Swapping side chains in an antibody against RsfS

The target was the bacterial ribosomal silencing factor RsfS: MTEKLKLIKELLENKKGEDIVVLDVSEFTNIADYFVIATANSSVHAKALADYLTQELKKHGIEPDHIEGLENAHWILIDYLDTIVHIFQKEWREYYDLEWLYGGARRVEV

The starting antibody Fv, numbered sequentially along its heavy (HC) and light (LC) chains, was: VH: QVQLVQSGAEVKKPGASVKVSCKAFGYISRFNFLHWVRQAPGQGLEWVGWIILYDRPTNYAQKFQGRVTMTRDTSISTAYMELSRLRSDDTAVYYCARDIIEIAALAIWGQGTMVTVSS VL: DIQMTQSPSSVSASVGDRVTIACRASESVSIFLNWYQQRPGKAPQLLIYAADLLASGVPSRFSGSGSGTDFTLTINSLQPEDFATYYCQQIHRGRLTFGGGTKLEIK

Predicted structure:
């Protein structure tokens, strides 16, 4: 698990994803164990992050179950089952505020 | 195409409870906010709360805290809203509606369930 | 709580007219203001999200504008199907508030 989370964070950093946060949500939800949350500066950047992440993880045999939000890219959700990656444009990140919604969740250092 | 189909009309006495269902068809999102909105006859729209259909988090409007409970049965993709200690001013059409993840708006609405509270 | 005030509460207009409906928030909601149309006896339908973005399938005669606290919905060249009630709505930190509605009636 830690190696997968570390790889996801590194890939998002390589393509200039901002404010990357990893939350252990396993005690707060049954839909995933981890959220990885990142900010993109535009729709084009958000799509590029998602494309890069999914292409690189595929080389490691890791493919998403679902991807949502690609059309407008205000919030792209990439579902890797035990881990959900959330790529937000800044205003949508602040608006939905998943970090507040799951505010008891521990931040994971990777 | 996503559809939301709600349970039928209910007639209740003051002090009773009502449980309205909302079944979702044709969607596969595991991160799905389902809202409840009501509308009294001749009145405007009033948000009651939301639940994540495949998860536990809920959020209720202050007015309904302590009287509303939102639950779900994930095996049949159905959400429920239960309102207790009913009063005549709870008479309304109760809608379920889905927030589409990327637009932050209620894009898909159920047909509504009329709940009448009368003595 | 953020209060949403719509004006006018009702308006009478003719087919072909231009109508503008206002919505004011008690605090800034940035661009997170949505508009809904509700025809009599029907569920509401999303028209505009994020202040000025048209929902799928919505005719271009509808437009939204504004940010912060002051928002408008404009309908250019009214059609018979546009006579309905219109609601604005904000969402902030997972909580929603609707405006009181504007009923658009045929003159």
């Amino acid at each position: 698990m830690t190696e997968k989370l570390k790889l996801i964070k590194e890939l998002l950093e390589n393509k200039k994803g901002e404010d990357i946060v990893v939350l252990d949500v396993s005690e707060f939800t049954n839909i995933a164990d981890y959220f990885v949350i990142a900010t993109a500066n535009s729709s084009v950047h958000a799509k590029a992050l998602a494309d890069y992440l999914t292409q690189e993880l595929k080389k490691h045999g890791i493919e998403p179950d679902h991807i949502e939000g690609l059309e407008n890219a205000h919030w792209i959700l990439i579902d890797y089952l035990d881990t959900i990656v959330h790529i937000f444009q800044k205003e949508w990140r602040e608006y939905y505020d998943l970090e507040w919604l799951y505010g008891g969740a521990r931040r994971v250092e990777v | 195409q996503v559809q939301l189909v709600q349970s039928g009309a209910e007639v209740k006495k003051p002090g009773a409870s009502v449980k309205v269902s909302c079944k979702a068809f044709g969607y596969i999102s595991r991160f799905n906010f389902l809202h409840w909105v009501r509308q009294a006859p001749g009145q405007g729209l009033e948000w009651v709360g939301w639940i994540i259909l495949y998860d536990r988090p809920t959020n209720y409007a202050q007015k309904f805290q302590g009287r509303v409970t939102m639950t779900r049965d994930t095996s049949i993709s159905t959400a429920y809203m239960e309102l207790s200690r009913l009063r005549s001013d709870d008479t309304a059409v109760y809608y379920c509606a889905r927030d589409i993840i990327e637009i932050a708006a209620l894009a898909i609405w159920g047909q509504g369930t009329m709940v009448t509270v009368s003595s | 709580d953020i209060q949403m005030t719509q004006s006018p509460s009702s308006v009478s207009a003719s087919v072909g007219d231009r109508v503008t409906i206002a919505c004011r928030a008690s605090e800034s909601v940035s661009i997170f203001l949505n508009w809904y149309q509700q025809r009599p006896g029907k569920a509401p339908q999303l028209l505009i999200y994020a202040a000025d973005l048209l929902a799928s399938g919505v005719p271009s005669r509808f437009s939204g504008s504004g940010s912060g606290t002051d928002f408008t919905l404009t309908i250019n060249s009214l059609q018979p199907e546009d006579f309905a009630t219109y609601y604005c709505q904000q969402i902030h930190r997972g909580r929603l508030t609707f405006g009181g509605g504007t009923k658009l009636e045929i003159k």

All structures and outcomes here are computed predictions, plausible but never checked by measurement.

The first mutant combined HC S29N, HC D99H, HC E102T and LC I91M. HC S29 had hydrogen-bonded to E68 (residues without a chain label are the target's), HC D99 had grazed Y96, HC E102 had bonded to N72 and H74, and LC I91 had rested on Y95. Built from the starting design, this mutant was predicted to bind neither more nor less strongly. Those hydrogen bonds disappeared, but HC H99 bonded to Y96 and the LC M91 backbone to Y95, perhaps an even trade. The starting design stayed.

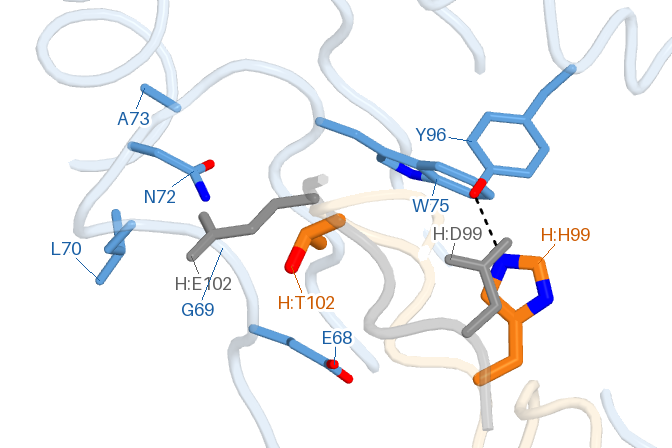
HC E102T and HC D99H are shown near target E68, G69, W75 and Y96, with old side chains gray, new ones orange and target residues blue. These views use one predicted model apiece and draw its polar contacts as dashes; the text goes by what most predictions agree on, which may be fewer bonds.

Next came HC D55Q, HC I101L, HC E102Q and LC F32N. The old residues had touched, respectively, T29 through I31, the W75/L77 patch, the N72 loop, and E91, W92 and Y95. Predicted affinity fell relative to the start. The mutant could not be placed reliably on the target, so contacts offered no explanation.

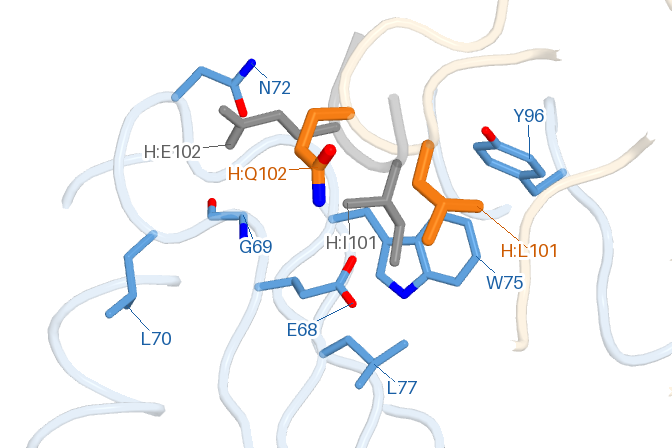
HC E102Q and HC I101L appear with target N72, W75 and L77.

HC Y54F removed a hydroxyl from a ring that only brushed N30 and I31. The swap was expected to leave binding about as tight as before. The phenylalanine still skimmed I31, suggesting that the hydroxyl had contributed little.

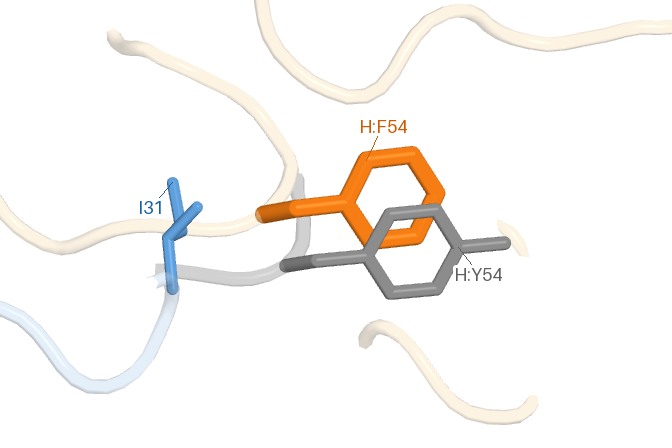
HC Y54F is shown beside target I31.

HC F31M replaced a ring nestled among I31, F35, W75, L77, L98 and Y102. Set against the starting design, the mutant was modelled as an equivalent binder. Methionine kept I31, W75 and L77, so a flexible, greasy side chain apparently sufficed for this hydrophobic patch.

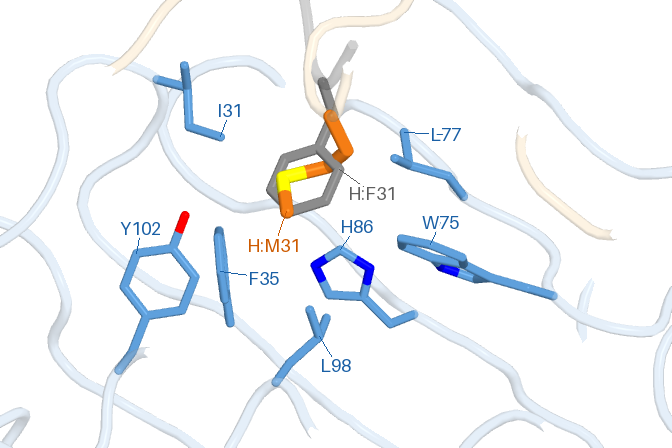
HC F31M is drawn among target I31, F35, W75 and L77.

HC E102H changed a glutamate that bonded to N72 but lay near the similarly charged E71. Here, predicted binding stayed about where it was. Histidine still lay against G69 and N72, and relief from charge repulsion may have offset its lost bonds to N72.

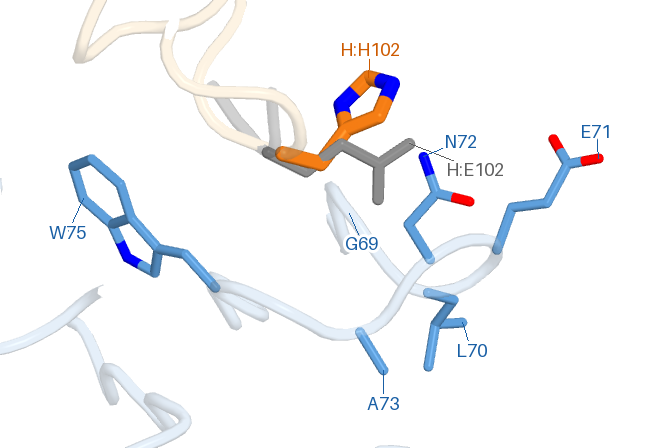
HC E102H appears alongside target G69, E71 and N72.

HC F31M, HC I101L, LC I91S and LC R93G altered two residues on W75 and L77, one on Y95, and a salt bridge to D97. Made from the starting design, still the best design so far, the mutant was computed to be neither stronger nor weaker. The salt bridge vanished while contact with W75, L77 and Y95 survived, suggesting that the bridge was dispensable.

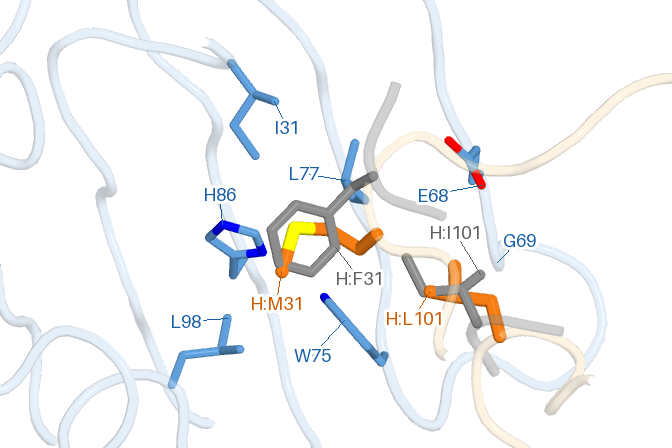
HC F31M and HC I101L are shown with target E68, W75, L77 and L98.

LC G94L put a side chain on a glycine that had no lasting contact with the target. Predicted affinity rose sharply, and this became the best design so far. The leucine settled against Y96, while LC A50 gained contact with W92 and HC E102 lost a bond to N72. Covering an aromatic ring with a nonpolar side chain probably supplied the gain.

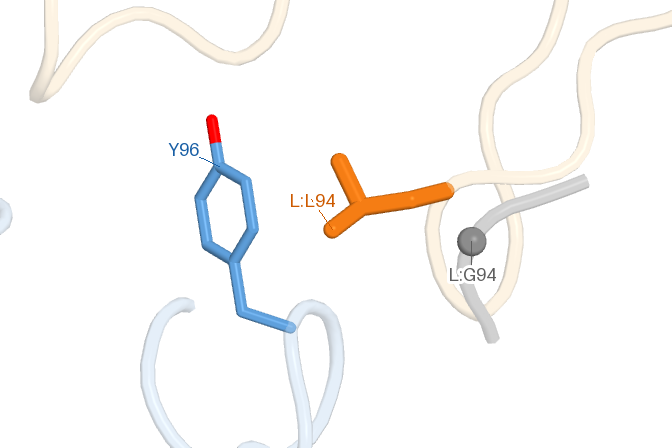
LC G94L is shown beside target Y96.

On that background came HC F33V, LC L53Y, LC R93W and LC L94R. HC F33 had touched L101, LC L53 had grazed H74, LC R93 had paired with D97, and LC L94 had covered Y96. The swaps were predicted to loosen binding. LC W93 reached W75, Y96, L98 and L101, but HC V33 and LC Y53 made no stable contact, and LC R94 lay on W100 instead of Y96. The tryptophan apparently could not repay the combined losses.

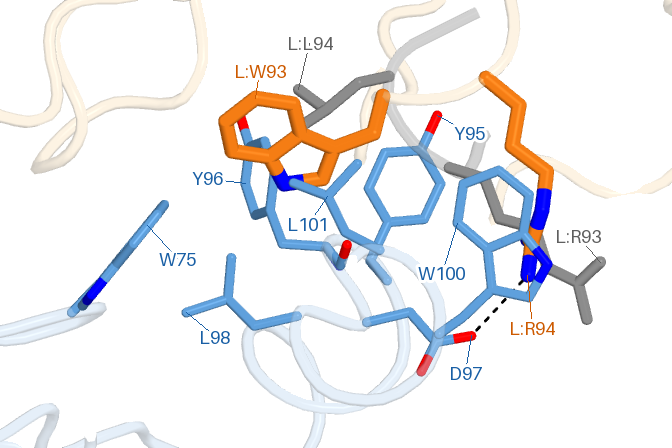
LC R93W and LC L94R appear with target W75, Y96, D97 and W100.

Another mutant carried HC F31Y, LC I91W, LC H92F and LC L94Y. HC F31 had filled the hydrophobic patch, LC I91 and LC H92 had touched Y95, and LC L94 had touched Y96. Against the best design so far, it was a weaker predicted binder. HC Y31 bonded to D79 but left F35, W75 and L98, LC F92 lost Y95, and LC Y94 spread onto W100 and L101. Lost hydrophobic packing may have outweighed the new contacts.

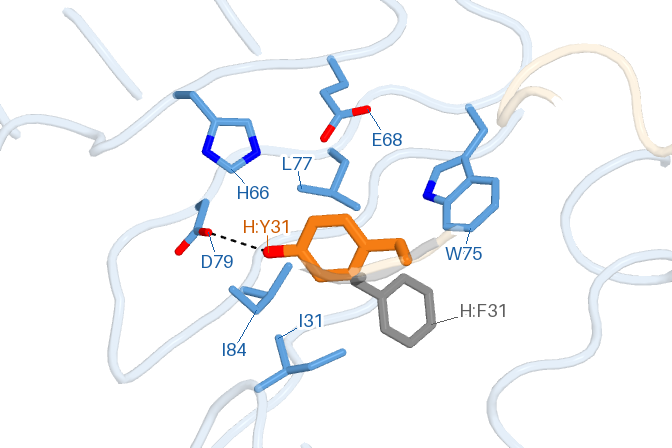
HC F31Y is drawn near target I31, L77 and D79.

HC I101L, HC E102D, HC I103Y and LC L94G followed. The old HC residues had touched W75, L77, G69 and H74 and skimmed N72, while LC L94 lay on Y96. Computed binding got worse. HC D102 formed a web of hydrogen bonds with N72, A73 and H74, and HC Y103 bonded to E71, but HC L101 lost L77 and LC G94 lost Y96. Given the earlier single swap at LC position 94, removing that leucine was the likeliest cost.

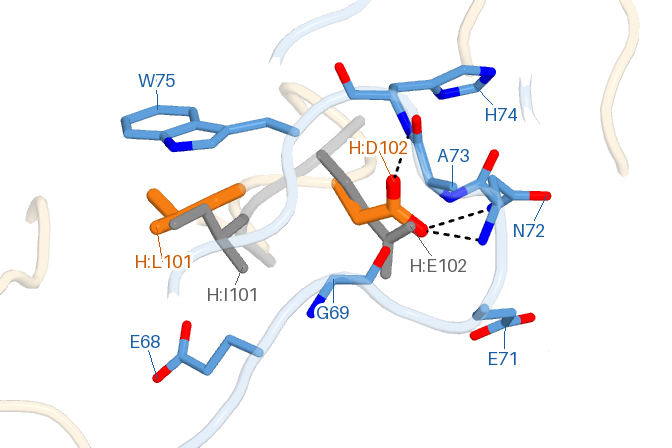
HC E102D and HC I101L appear with target N72, A73, H74 and W75.

The next swaps were HC Y54F, HC D99L, HC E102D and LC I91S. In order, the old residues had grazed I31, grazed Y96, contacted G69 and H74, and leaned on Y95. Built from the best design so far, this mutant was the stronger predicted binder, and all its swaps were kept. HC D102 again bonded to the backbone of N72, A73 and H74, LC S91 bonded to Y95 and Y96, and HC L99 had no regular partner. The shorter acid plausibly fitted the loop better despite nearby E71, though no swap could take sole credit.

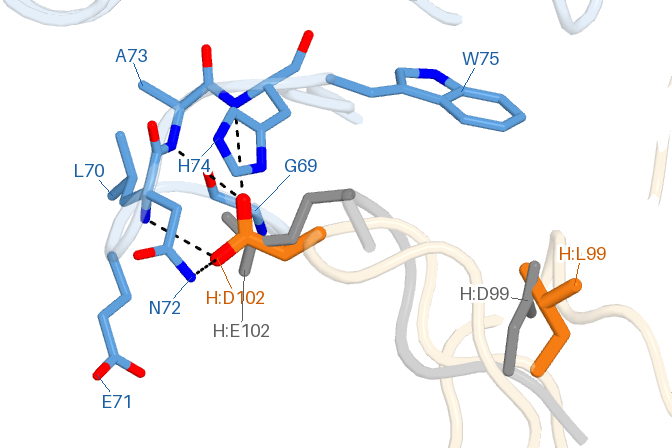
HC E102D and HC D99L are shown with target E71, N72, A73 and H74.

LC I31V trimmed a residue with no persistent target contact. Modelled affinity fell relative to the new best design. Valine just brushed E91, and LC S91 lost its bond to Y96. The effect may have been indirect, since the valine's own contacts did not explain it.

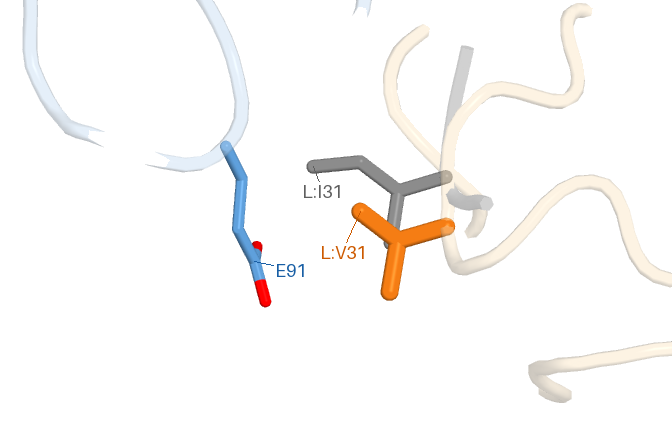
LC I31V is shown beside target E91.

Then came HC F31M, HC F33Y, HC I103R and HC A104G. HC F31 had sat among I31, F35, L77, I84 and H86, HC F33 had skimmed W75, HC I103 had skimmed N72 and W92, and HC A104 had rested on W92 and Y96. The swaps were predicted to tighten binding and were carried forward. HC M31 lay against W75 and L77, and HC Y33 against W75 and Y96, while HC R103 and HC G104 made only glancing contact. Elsewhere, HC L99 reached Y96 and HC D55 bonded to Y102. Fuller coverage of W75 and Y96 may explain the joint gain.

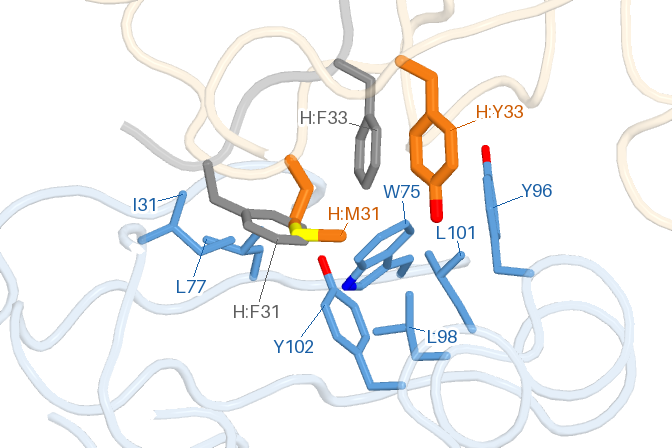
HC F31M and HC F33Y are drawn with target W75, L77 and Y96.

HC I101L, HC R103E, HC A107G and LC S91N were tried together. HC I101 had touched E68, W75 and L77 and bonded through its backbone to Y96, HC R103 had brushed E71 and W92, HC A107 had stood clear, and LC S91 had bonded to Y95. Compared with the best design so far, the mutant was modelled as a weaker binder. LC N91 held on to Y95, but HC L101 lost the Y96 bond and HC E103 lost contact, possibly repelled by E71.

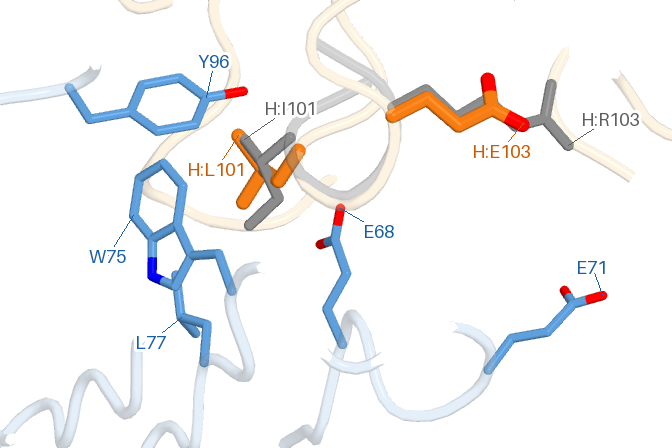
HC I101L and HC R103E appear with target E71, W75, L77 and Y96.

HC R103T changed only the arginine at the edge of E71 and W92. With this swap, predicted binding got worse. Threonine still grazed W92 but no longer E71, suggesting that a long, positive side chain helped near that acid even without a salt bridge.

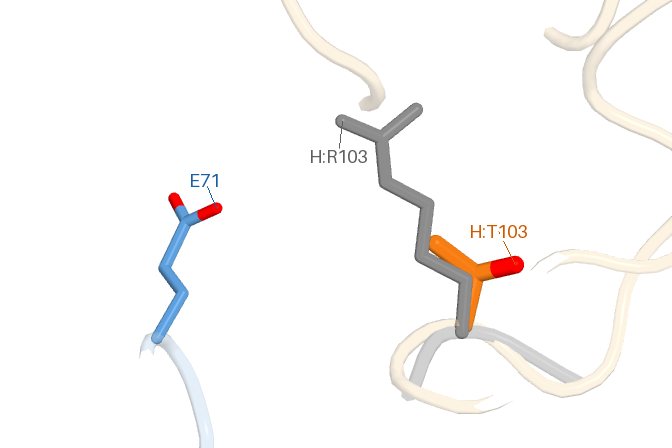
HC R103T is shown near target E71.

Another mutant combined HC R30N, HC Y33H, HC R56F and HC G104A. HC R30 had formed a salt bridge with D79 and bonded to the I31 backbone, HC Y33 had covered W75 and Y96, and the other two had made light contact. Derived from the best design so far, it was by far the weaker predicted binder. The antibody shifted on the target, HC N30 merely grazed H66, HC H33 turned to E68, and HC M31 left W75 and L77. Losing both the salt bridge and that packing probably outweighed new contacts such as HC F56 on F28.

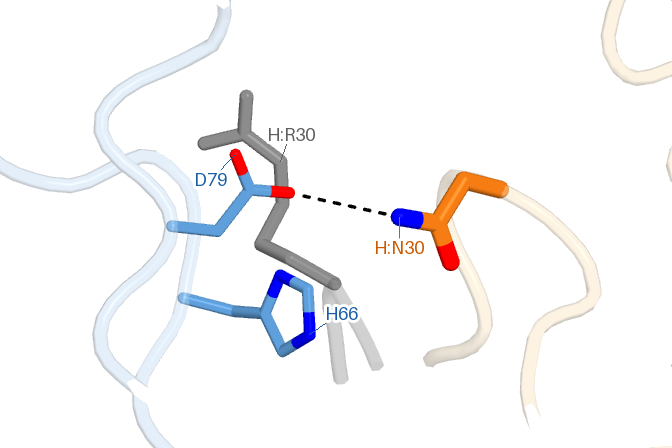
HC R30N is shown near target H66 and D79, with the old binder overlaid on the new pose.

HC S29F, HC I101L, HC R103P and LC L94G replaced residues that had, respectively, bonded to E68, lain on W75 and L77, brushed E71, and covered Y95 and Y96. Computed affinity fell steeply. HC F29 found H66, E68 and L77 but lost the hydrogen bond, HC P103 only skimmed Y96, LC G94 lost contact, and both HC M31 and HC Y33 left W75. The earlier single swaps suggested that giving up LC L94 and HC R103 each contributed.

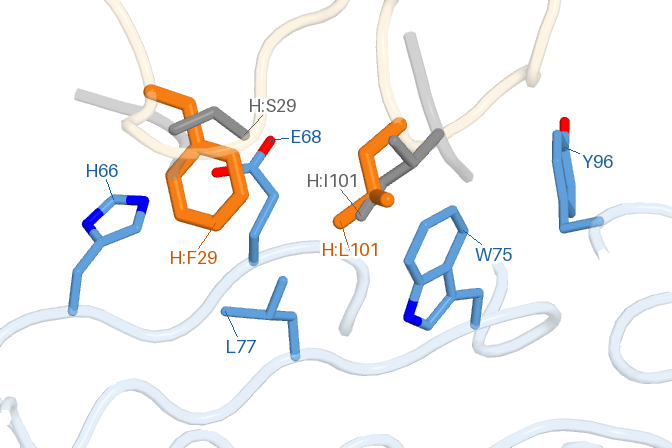
HC I101L and HC S29F appear with target H66, E68, W75 and L77.

The best design overall, predicted to bind far better than the start, carried HC F31M, HC F33Y, HC Y54F, HC D99L, HC E102D, HC I103R, HC A104G, LC I91S and LC G94L: VH: QVQLVQSGAEVKKPGASVKVSCKAFGYISRMNYLHWVRQAPGQGLEWVGWIILFDRPTNYAQKFQGRVTMTRDTSISTAYMELSRLRSDDTAVYYCARLIIDRGALAIWGQGTMVTVSS VL: DIQMTQSPSSVSASVGDRVTIACRASESVSIFLNWYQQRPGKAPQLLIYAADLLASGVPSRFSGSGSGTDFTLTINSLQPEDFATYYCQQSHRLRLTFGGGTKLEIK

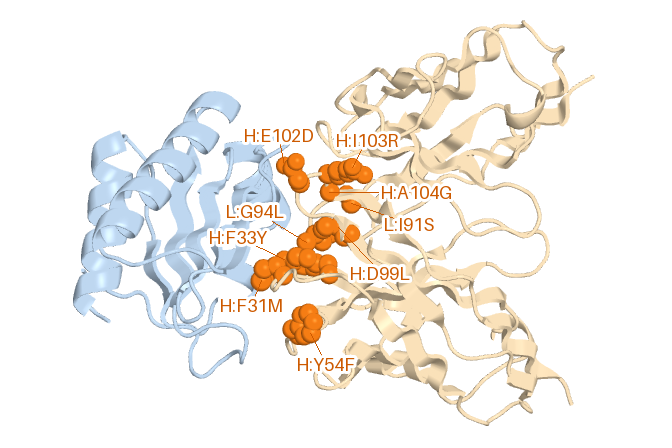
The whole final complex is shown with the target pale blue, the binder pale orange and side chains that differ from the start as orange spheres.

The predictions favored a binder that covered the aromatic and greasy surface of RsfS. The clearest case was leucine at LC 94, against Y95 and Y96. Around it, the ring of LC F32 lay on W92 and Y95, hydrophobic HC M31 and HC I101 covered W75 and L77, and HC Y33 spanned W75 and Y96. Phenylalanine and methionine served about equally at HC 31 when compared directly.

Among polar contacts, the favored design had arginine at HC 30 for D79, aspartate at HC 55 for T29 and Y102, aspartate at HC 102 for the backbone from N72 to H74, and small serines at HC 29 and LC 91 for E68 and Y95. These preferences came from grouped swaps, so they were less certain than the advantage of arginine over threonine at HC 103, near E71.

The predictions argued against returning LC 94 to glycine, replacing HC R103, trimming LC I31, or giving up HC R30 and HC Y33 together. Bulky aromatics often found new contacts, but those did not rescue mutants that had surrendered established ones.